Target, flavodoxin from Niallia: MEIAVIYATMSGNTEAIADCIVEGLHRKNYSADIMEIPDIYTMEQVKNYDLVYLGLYTWGEGDFPEECLDMVDGLQGERWDGKHFALFGSGDRSYEHFCGALDRLKEILINRGAIVVAEPLRIEMAPDKEEEEEIFEYVKETLKGAKISNKV

Starting minibinder: MSEELVFMARNELWKTLRRIVFAYVDQGMELSDEDFREIIRRFIREFAEENGVSAEEVEEKLSERSERLMEMLREYQRYVLFFGFRRPPFF

Here is the predicted structure of the unmutated complex.
Amino acid sequence: MEIAVIYATMSGNTEAIADCIVEGLHRKNYSADIMEIPDIYTMEQVKNYDLVYLGLYTWGEGDFPEECLDMVDGLQGERWDGKHFALFGSGDRSYEHFCGALDRLKEILINRGAIVVAEPLRIEMAPDKEEEEEIFEYVKETLKGAKISNKV
Amino acid sequence: MSEELVFMARNELWKTLRRIVFAYVDQGMELSDEDFREIIRRFIREFAEENGVSAEEVEEKLSERSERLMEMLREYQRYVLFFGFRRPPFF
């Protein structure tokens, strides 16, 4: 099973979540390719994976980060039938739509035939020690979801 | 200029600006508007040369994105340097 962890980060909050996901995968004896969204220039770089952890921070009241716009457009331009995604991100709970960009991304992916294997993982800022355990449980849940529907 | 090359140009511009902003902010300094514009001008010339396209076309394709990136990065600098956030929640 080919796994990628792909994320956008500015101040490091989303990167910290991504690092915990990579550690959780390692504990389950999975490796993953790790990429920042600005390093993706074609959707073929995403299509090579069976399970993609896709993470971004929320800009204002649910807007995508500026550097994610081309990737989101690329995702909307493709079919993702049979591909598995697990969404994660950081945000600020003081906003009405905490991590609202993740909800918009989920809708886009589902509308394009993708399987979003669990509810998006939402962390305020960077994860603390208790949230690290939540992330490890998220990895277990998402791996199980991807294995169940992984029929070549 | 192909859409794929424009995609690459936007991503590379972002990575260039972010790297330089982080280096300045780590030292308690900020980029001015003129600093941003000079970095963008240099990026455009180098990218055009490397990819065999005109600098004018690269500038045209990047103008809207570069203004939005400058605005976002100016705000980031403000949060970190004047308000003391280490990891601003918007970013």
């Amino acid at each position: 099973m080919e796994i990628a962890v792909i994320y956008a980060t500015m101040s490091g909050n989303t990167e910290a979540i991504a690092d915990c996901i990579v550690e959780g995968l390692h504990r389950k004896n999975y490796s993953a390719d790790i990429m920042e969204i600005p390093d993706i220039y074609t959707m073929e770089q995403v299509k090579n994976y069976d399970l993609v952890y896709l993470g971004l921070y929320t800009w204002g009241e649910g807007d995508f980060p500026e550097e994610c716009l081309d990737m989101v457009d690329g995702l909307q331009g493709e079919r993702w039938d049979g591909k598995h995604f697990a969404l994660f991100g950081s945000g600020d709970r003081s906003y009405e739509h905490f991590c609202g960009a993740l909800d918009r991304l989920k809708e886009i992916l589902i509308n394009r035939g993708a399987i979003v294997v669990a509810e998006p993982l939402r962390i305020e800022m960077a994860p603390d020690k208790e949230e690290e355990e939540e992330i490890f449980e998220y990895v277990k849940e998402t791996l199980k979801g991807a294995k169940i529907s992984n029929k070549v | 200029m192909s859409e794929e090359l424009v995609f690459m140009a936007r991503n590379e511009l972002w990575k260039t600006l972010r790297r330089i902003v982080f280096a300045y902010v780590d030292q308690g300094m900020e980029l001015s508007d003129e600093d941003f514009r000079e970095i963008i001008r240099r990026f455009i010339r180098e990218f055009a040369e490397e990819n065999g396209v005109s600098a004018e076309e690269v500038e045209e394709k990047l103008s809207e994105r570069s203004e939005r990136l400058m605005e976002m990065l100016r705000e980031y600098q403000r949060y970190v340097l004047f308000f003391g956030f280490r990891r601003p929640p918007f970013f």

All structures and binding effects here are computational predictions, not experimental measurements.

## Step 1

Substituting binder phenylalanine 7 to tyrosine, arginine 18 to lysine and arginine 68 to phenylalanine shifts predicted binding unfavorably. In helix 1, Tyr7 adds hydrogen bonds to the target backbone, but Lys18 loses the salt bridge to target Glu36. In helix 3, Phe68 cannot pair with target Glu66. The lost charge pairs may outweigh the additions, and the starting design remains the parent sequence.

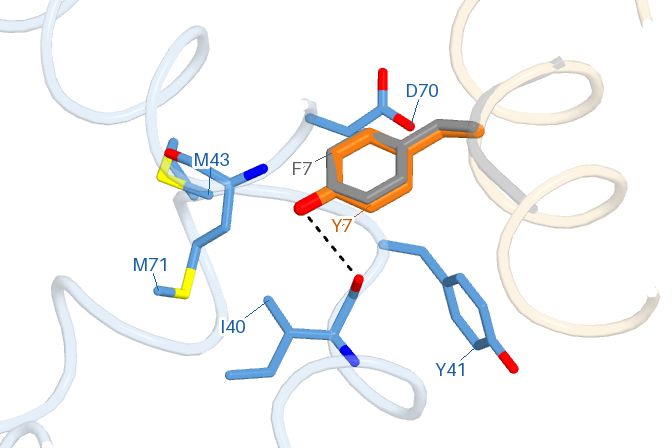
Phenylalanine 7 to tyrosine near target Ile40, Tyr41 and Met71, with the old side chain gray, the new one orange and target residues blue. Each close-up shows one of several predicted models, with close polar atoms joined by dashes; the discussion ignores those that don't recur across predictions.

## Step 2

The variant with arginine 65 to glutamine, leucine 73 to tyrosine and phenylalanine 91 to leucine is predicted to bind far more weakly than the parent sequence. It cannot be placed reliably on the target. Binder Arg65 had paired with target Glu66 and Asp70, while Leu73 and the terminal Phe91 covered target Met10, so both charge pairing and nonpolar fit may suffer.

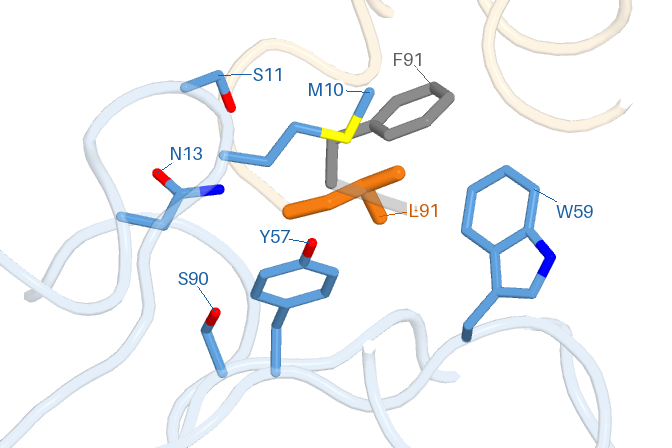
Phenylalanine 91 to leucine near target Met10, Ser11 and Trp59.

## Step 3

For phenylalanine 7 to proline, glutamate 12 to leucine and phenylalanine 22 to lysine, the predicted call is no difference. In binder helix 1, Pro7 gives up most of its predecessor's contacts and Leu12 loses the hydrogen bond to target Tyr41. Lys22 reaches the backbone of target Met10, perhaps compensating. The parent sequence stays.

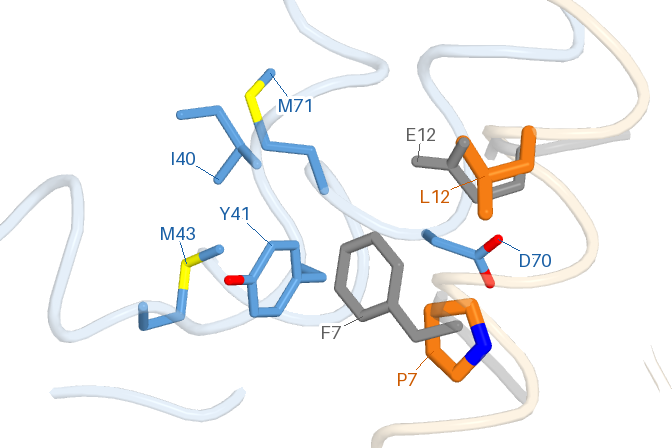
Phenylalanine 7 to proline and glutamate 12 to leucine near target Ile40, Tyr41 and Asp70.

## Step 4

The variant with asparagine 11 to leucine, glutamate 12 to valine and phenylalanine 91 to tyrosine shows greatly reduced predicted binding. No dependable complex emerges. Binder Asn11 had hydrogen bonded to the backbone of target Pro38 and Ile40, which a leucine side chain cannot do, making it a plausible culprit.

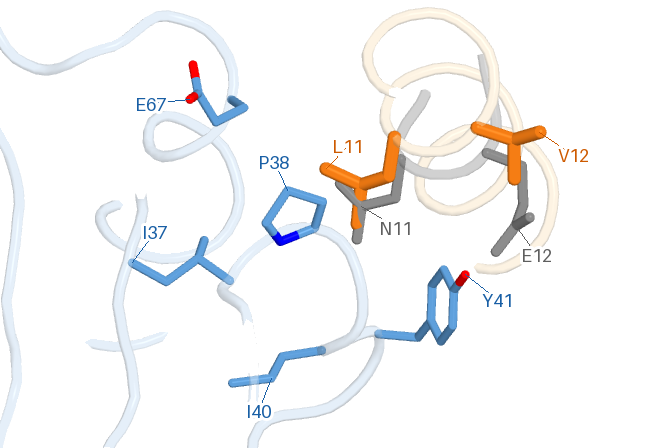
Asparagine 11 to leucine and glutamate 12 to valine near target Pro38, Ile40 and Tyr41.

## Step 5

With glutamate 12 to lysine, tryptophan 14 to arginine and arginine 65 to lysine, the computed result is a loss relative to the parent sequence. Binder Lys12 leaves target Tyr41, and Lys65 pairs with target Asp70 but no longer Glu66. Arg14 takes up that salt bridge but abandons target Met10 and Pro38, nonpolar neighbors that probably prefer a ring.

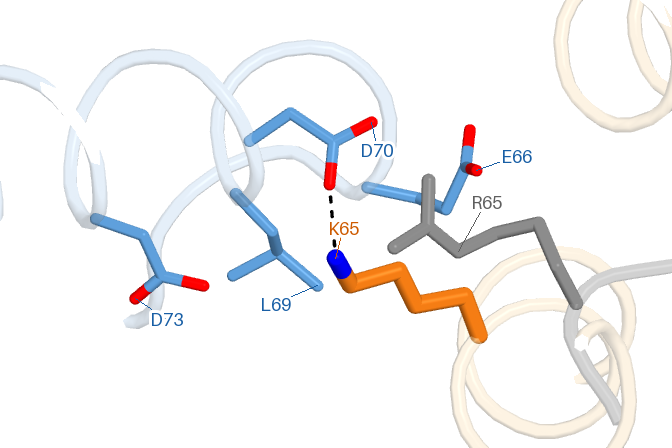
Arginine 65 to lysine near target Glu66, Leu69 and Asp70.

## Step 6

Placing glutamate 4 to aspartate, lysine 15 to glutamate and arginine 87 to histidine in the parent sequence shifts predicted binding sharply downward. The binder's position becomes uncertain. Its Lys15 had paired with target Asp39, which glutamate would likely repel. The shorter replacements may also miss target Thr42 (from position 4) and Ser11 to Asn13 (from loop position 87).

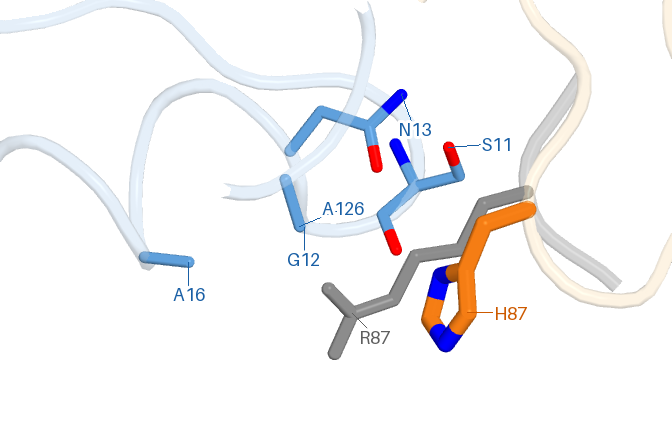
Arginine 87 to histidine near target Ser11, Gly12 and Asn13.

## Step 7

The variant with phenylalanine 22 to leucine, isoleucine 39 to valine and leucine 73 to phenylalanine is a stronger predicted binder than the parent sequence. Binder positions 22 and 73 still meet target Met10, while Val39 in helix 2 lies off the interface. Moving the ring may improve the fit around the methionine. Binder Trp14 gains a hydrogen bond to target Glu67, though Arg18 loses its salt bridge. All three substitutions enter the parent sequence.

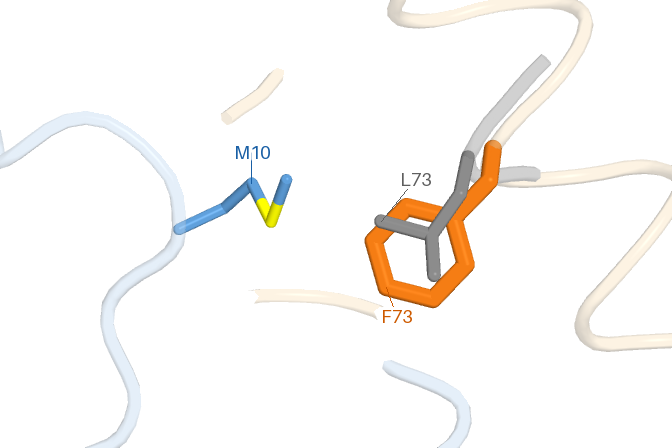
Leucine 73 to phenylalanine beside target Met10.

## Step 8

For methionine 8 to glutamate, phenylalanine 73 to tyrosine and phenylalanine 91 to valine, the predicted call is much worse. The new contacts are too uncertain to read. Binder Met8 had rested against target Tyr41. Tyr73 may bring a hydroxyl too near target Met10, and Val91 may be too small to span target Met10 and Trp59.

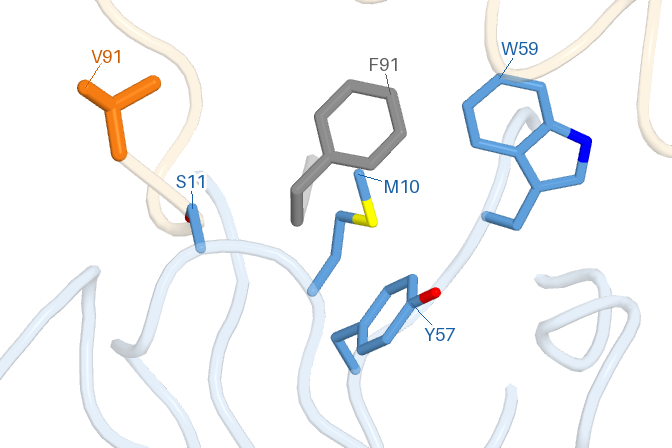
Phenylalanine 91 to valine, overlaid on the parent sequence's pose, near target Met10, Tyr57 and Trp59.

## Step 9

The variant with arginine 18 to tryptophan, phenylalanine 73 to tyrosine and arginine 87 to serine shows sharply reduced binding in the model. Binder Trp18 and Tyr73 still touch target Met10, but position 18 loses its hydrogen bond there. Ser87 only grazes target Ser11 and Asn13. Long hydrogen-bond donors seem to suit this target loop better.

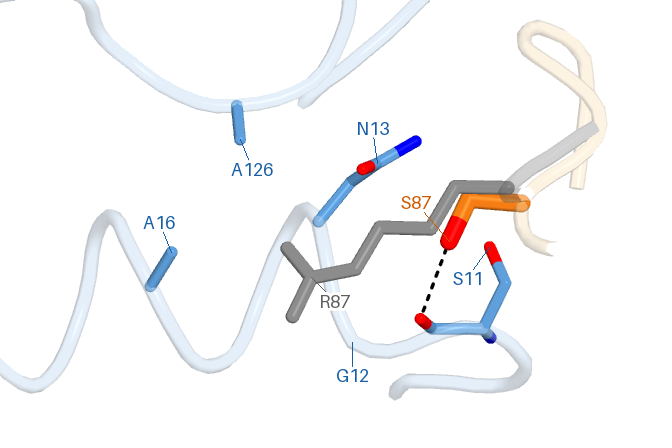
Arginine 87 to serine near target Ser11, Gly12 and Asn13.

## Step 10

With phenylalanine 7 to proline, tyrosine 76 to phenylalanine and proline 89 to tyrosine, predicted binding falls below that of the parent sequence. Binder Pro7 again sheds contacts, and Asn11 loses its hydrogen bond to target Ile40. Phe76 stays against target Met10, while Tyr89 moves from target Asp92 to Ser11 and Asn13. Since Pro7 was tolerated in step 3, the rearranged binder loop may contribute.

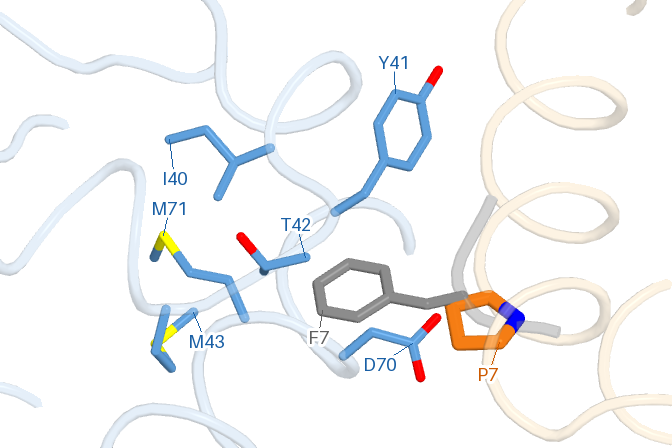
Phenylalanine 7 to proline near target Ile40, Tyr41 and Asp70.

## Step 11

Together, asparagine 11 to leucine, lysine 15 to glutamate and phenylalanine 91 to tyrosine shift predicted binding very unfavorably. No trustworthy arrangement is found. Each substitution has appeared in an earlier large loss. The first two would undo both the backbone hydrogen bonds and the salt bridge around target Pro38 and Asp39.

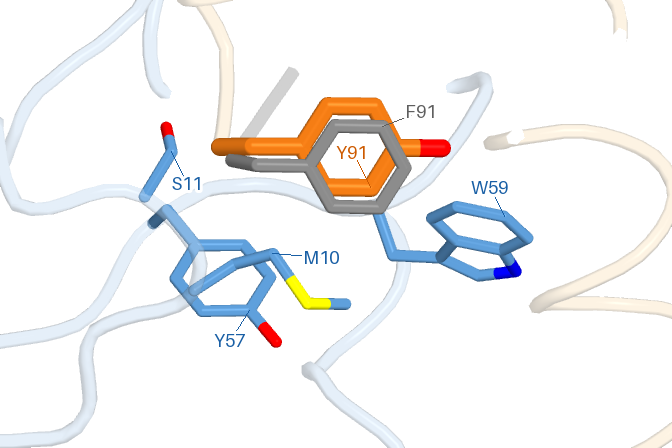
Phenylalanine 91 to tyrosine near target Met10, Tyr57 and Trp59.

## Step 12

The variant with phenylalanine 7 to isoleucine, tryptophan 14 to phenylalanine and proline 88 to threonine is expected to bind more strongly than the parent sequence. Binder Ile7 keeps target Tyr41 and Asp70, and Thr88 keeps a backbone hydrogen bond to target Asn13. Phe14 trades its hydrogen bond for contact with target Met10, while Arg18 regains target Glu36. Smaller side chains may seat helix 1 better. All three substitutions are carried forward.

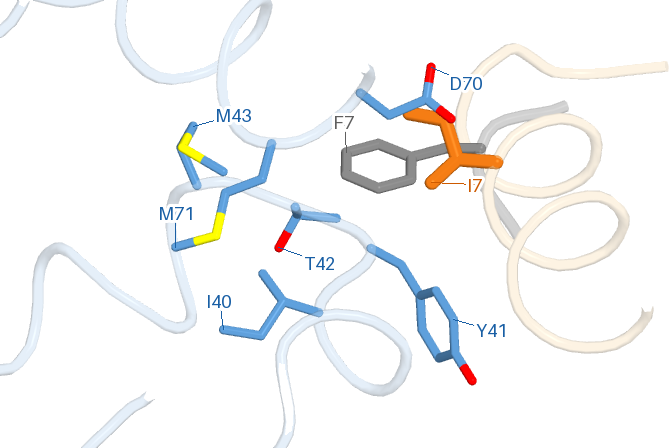
Phenylalanine 7 to isoleucine near target Ile40, Tyr41 and Asp70.

## Step 13

For phenylalanine 14 to tryptophan, serine 63 to glutamate and methionine 72 to glutamine, the computed call is about the same. Binder Trp14 restores the hydrogen bond to target Glu67 as Arg18 loses target Glu36, possibly an even trade. Glu63 stays clear of the target, and Gln72 keeps target Trp59 and Glu66 while leaving Met10. None is retained.

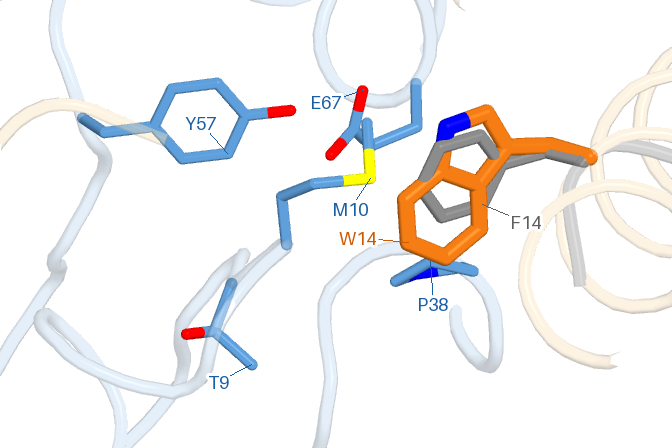
Phenylalanine 14 to tryptophan near target Met10, Pro38 and Glu67.

## Step 14

The variant with glutamate 12 to lysine, arginine 18 to alanine and arginine 65 to glutamine shows much reduced predicted binding. Binder Lys12 relieves a like-charge approach to target Asp39 but loses the hydrogen bond to target Tyr41. Ala18 and Gln65 forfeit hydrogen bonds and the salt bridges to target Glu36 and Asp70, probably a heavy cost on this acidic surface.

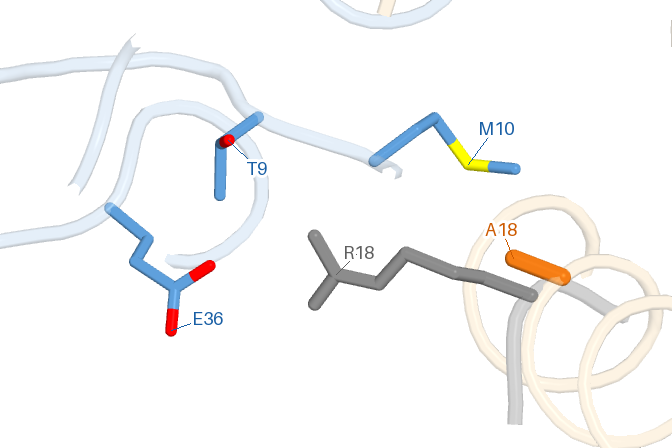
Arginine 18 to alanine near target Thr9, Met10 and Glu36.

## Step 15

With lysine 15 to leucine, phenylalanine 90 to glycine and phenylalanine 91 to tyrosine, the predicted result is parity with the parent sequence, which stays. Binder Leu15 keeps target Pro38 without the salt bridge. Gly90 exchanges contact with target Tyr95 for a backbone hydrogen bond to target Gly91, and Tyr91 still covers target Met10, Tyr57 and Trp59. This casts suspicion on the companions of Tyr91 in steps 4 and 11.

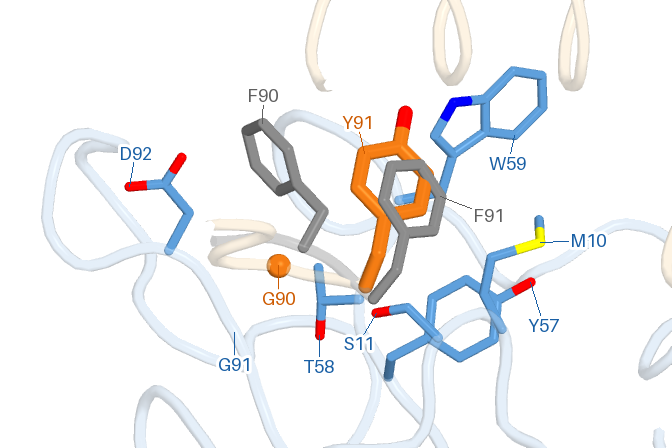
Phenylalanine 91 to tyrosine and phenylalanine 90 to glycine near target Met10, Trp59 and Gly91.

## Step 16

Introducing isoleucine 7 to glutamine, phenylalanine 14 to tryptophan and phenylalanine 85 to arginine moves predicted binding unfavorably. Binder Trp14 repeats the trade of step 13, and Arg85 in the loop settles against target Ser11. Polar Gln7 leaves target Tyr41, and Glu4 leaves target Thr42, suggesting that the start of helix 1 loosens.

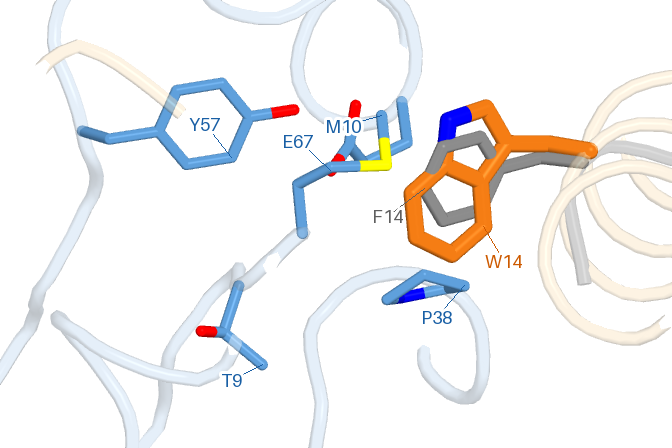
Phenylalanine 14 to tryptophan near target Met10, Pro38 and Glu67.

## Step 17

The variant with isoleucine 7 to phenylalanine, arginine 10 to lysine and methionine 72 to glycine is a weaker predicted binder than the parent sequence. Binder Phe7 recovers its broader contacts, and Lys10 keeps the salt bridge to target Asp70 with less packing. Gly72 largely vacates target Met10, Trp59 and Glu66 and may destabilize helix 3, making it a likely contributor.

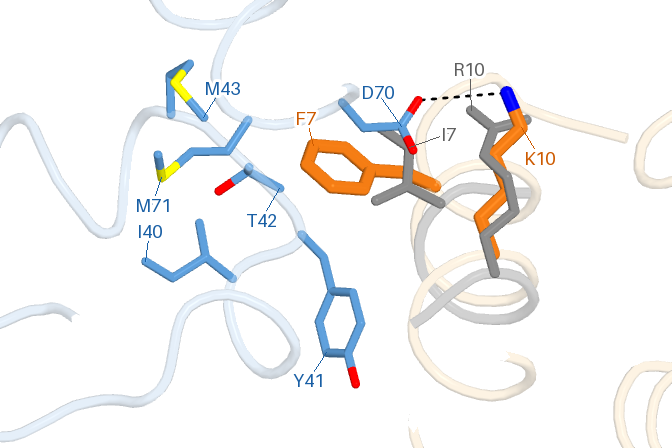
Isoleucine 7 to phenylalanine and arginine 10 to lysine near target Tyr41, Asp70 and Met71.

## Step 18

For methionine 8 to glutamate, phenylalanine 73 to leucine and tyrosine 76 to phenylalanine, the predicted call is no difference. Binder Glu8 still lies against target Tyr41, and Leu73 and Phe76 against target Met10. Phe76 touches target Ser11 without the former hydrogen bond. Preserved packing appears sufficient, which also cautions against crediting Phe73 alone for step 7. The parent sequence stays.

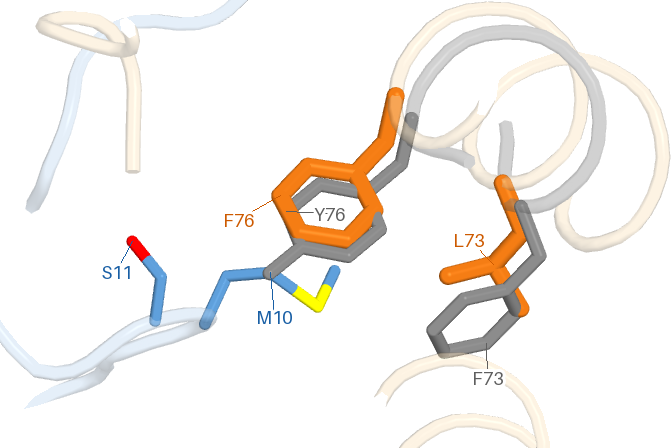
Tyrosine 76 to phenylalanine and phenylalanine 73 to leucine near target Met10 and Ser11.

## The resulting design

The best design, from step 12: MSEELVIMARNELFKTLRRIVLAYVDQGMELSDEDFREVIRRFIREFAEENGVSAEEVEEKLSERSERLMEMFREYQRYVLFFGFRRTPFF

It carries Ile7, Phe14, Leu22, Val39, Phe73 and Thr88. Its modelled interface is confident, and its predicted binding is far better than the starting design's.

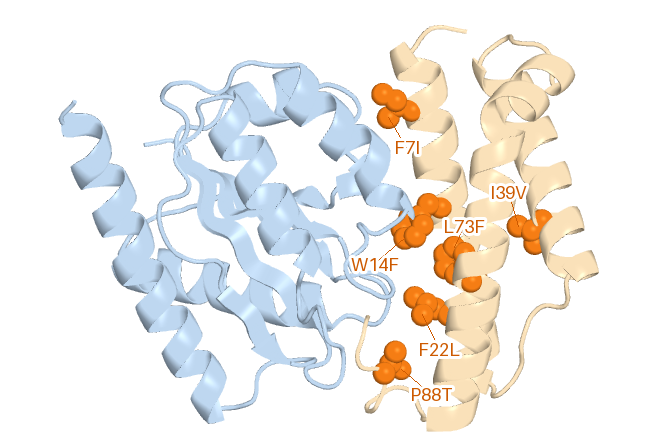
The final complex, with the target pale blue, the binder pale orange and side chains that differ from the start as orange spheres.

## What this target wants

Because substitutions came in groups, individual preferences are inferences. The predictions favor a largely nonpolar enclosure around target Met10 and Trp59: a ring at binder position 14, phenylalanine or leucine at 73, phenylalanine or tyrosine at 76 and 91, and a long side chain at 72.

Around it, they favor binder arginines at 10, 18, 65 and 68, facing target Glu36, Glu66 and Asp70. They also favor binder Asn11 for hydrogen bonds to the target backbone, Ile7 beside target Tyr41, and Arg87 by the target's Ser11 loop. Binder positions 8, 12, 22 and 90 appear more forgiving.

The predictions argue against leucine at binder position 11, glutamate at 15, glycine at 72, tyrosine at 73, small aliphatic residues at 91, and replacing the arginines at 18, 65 or 87.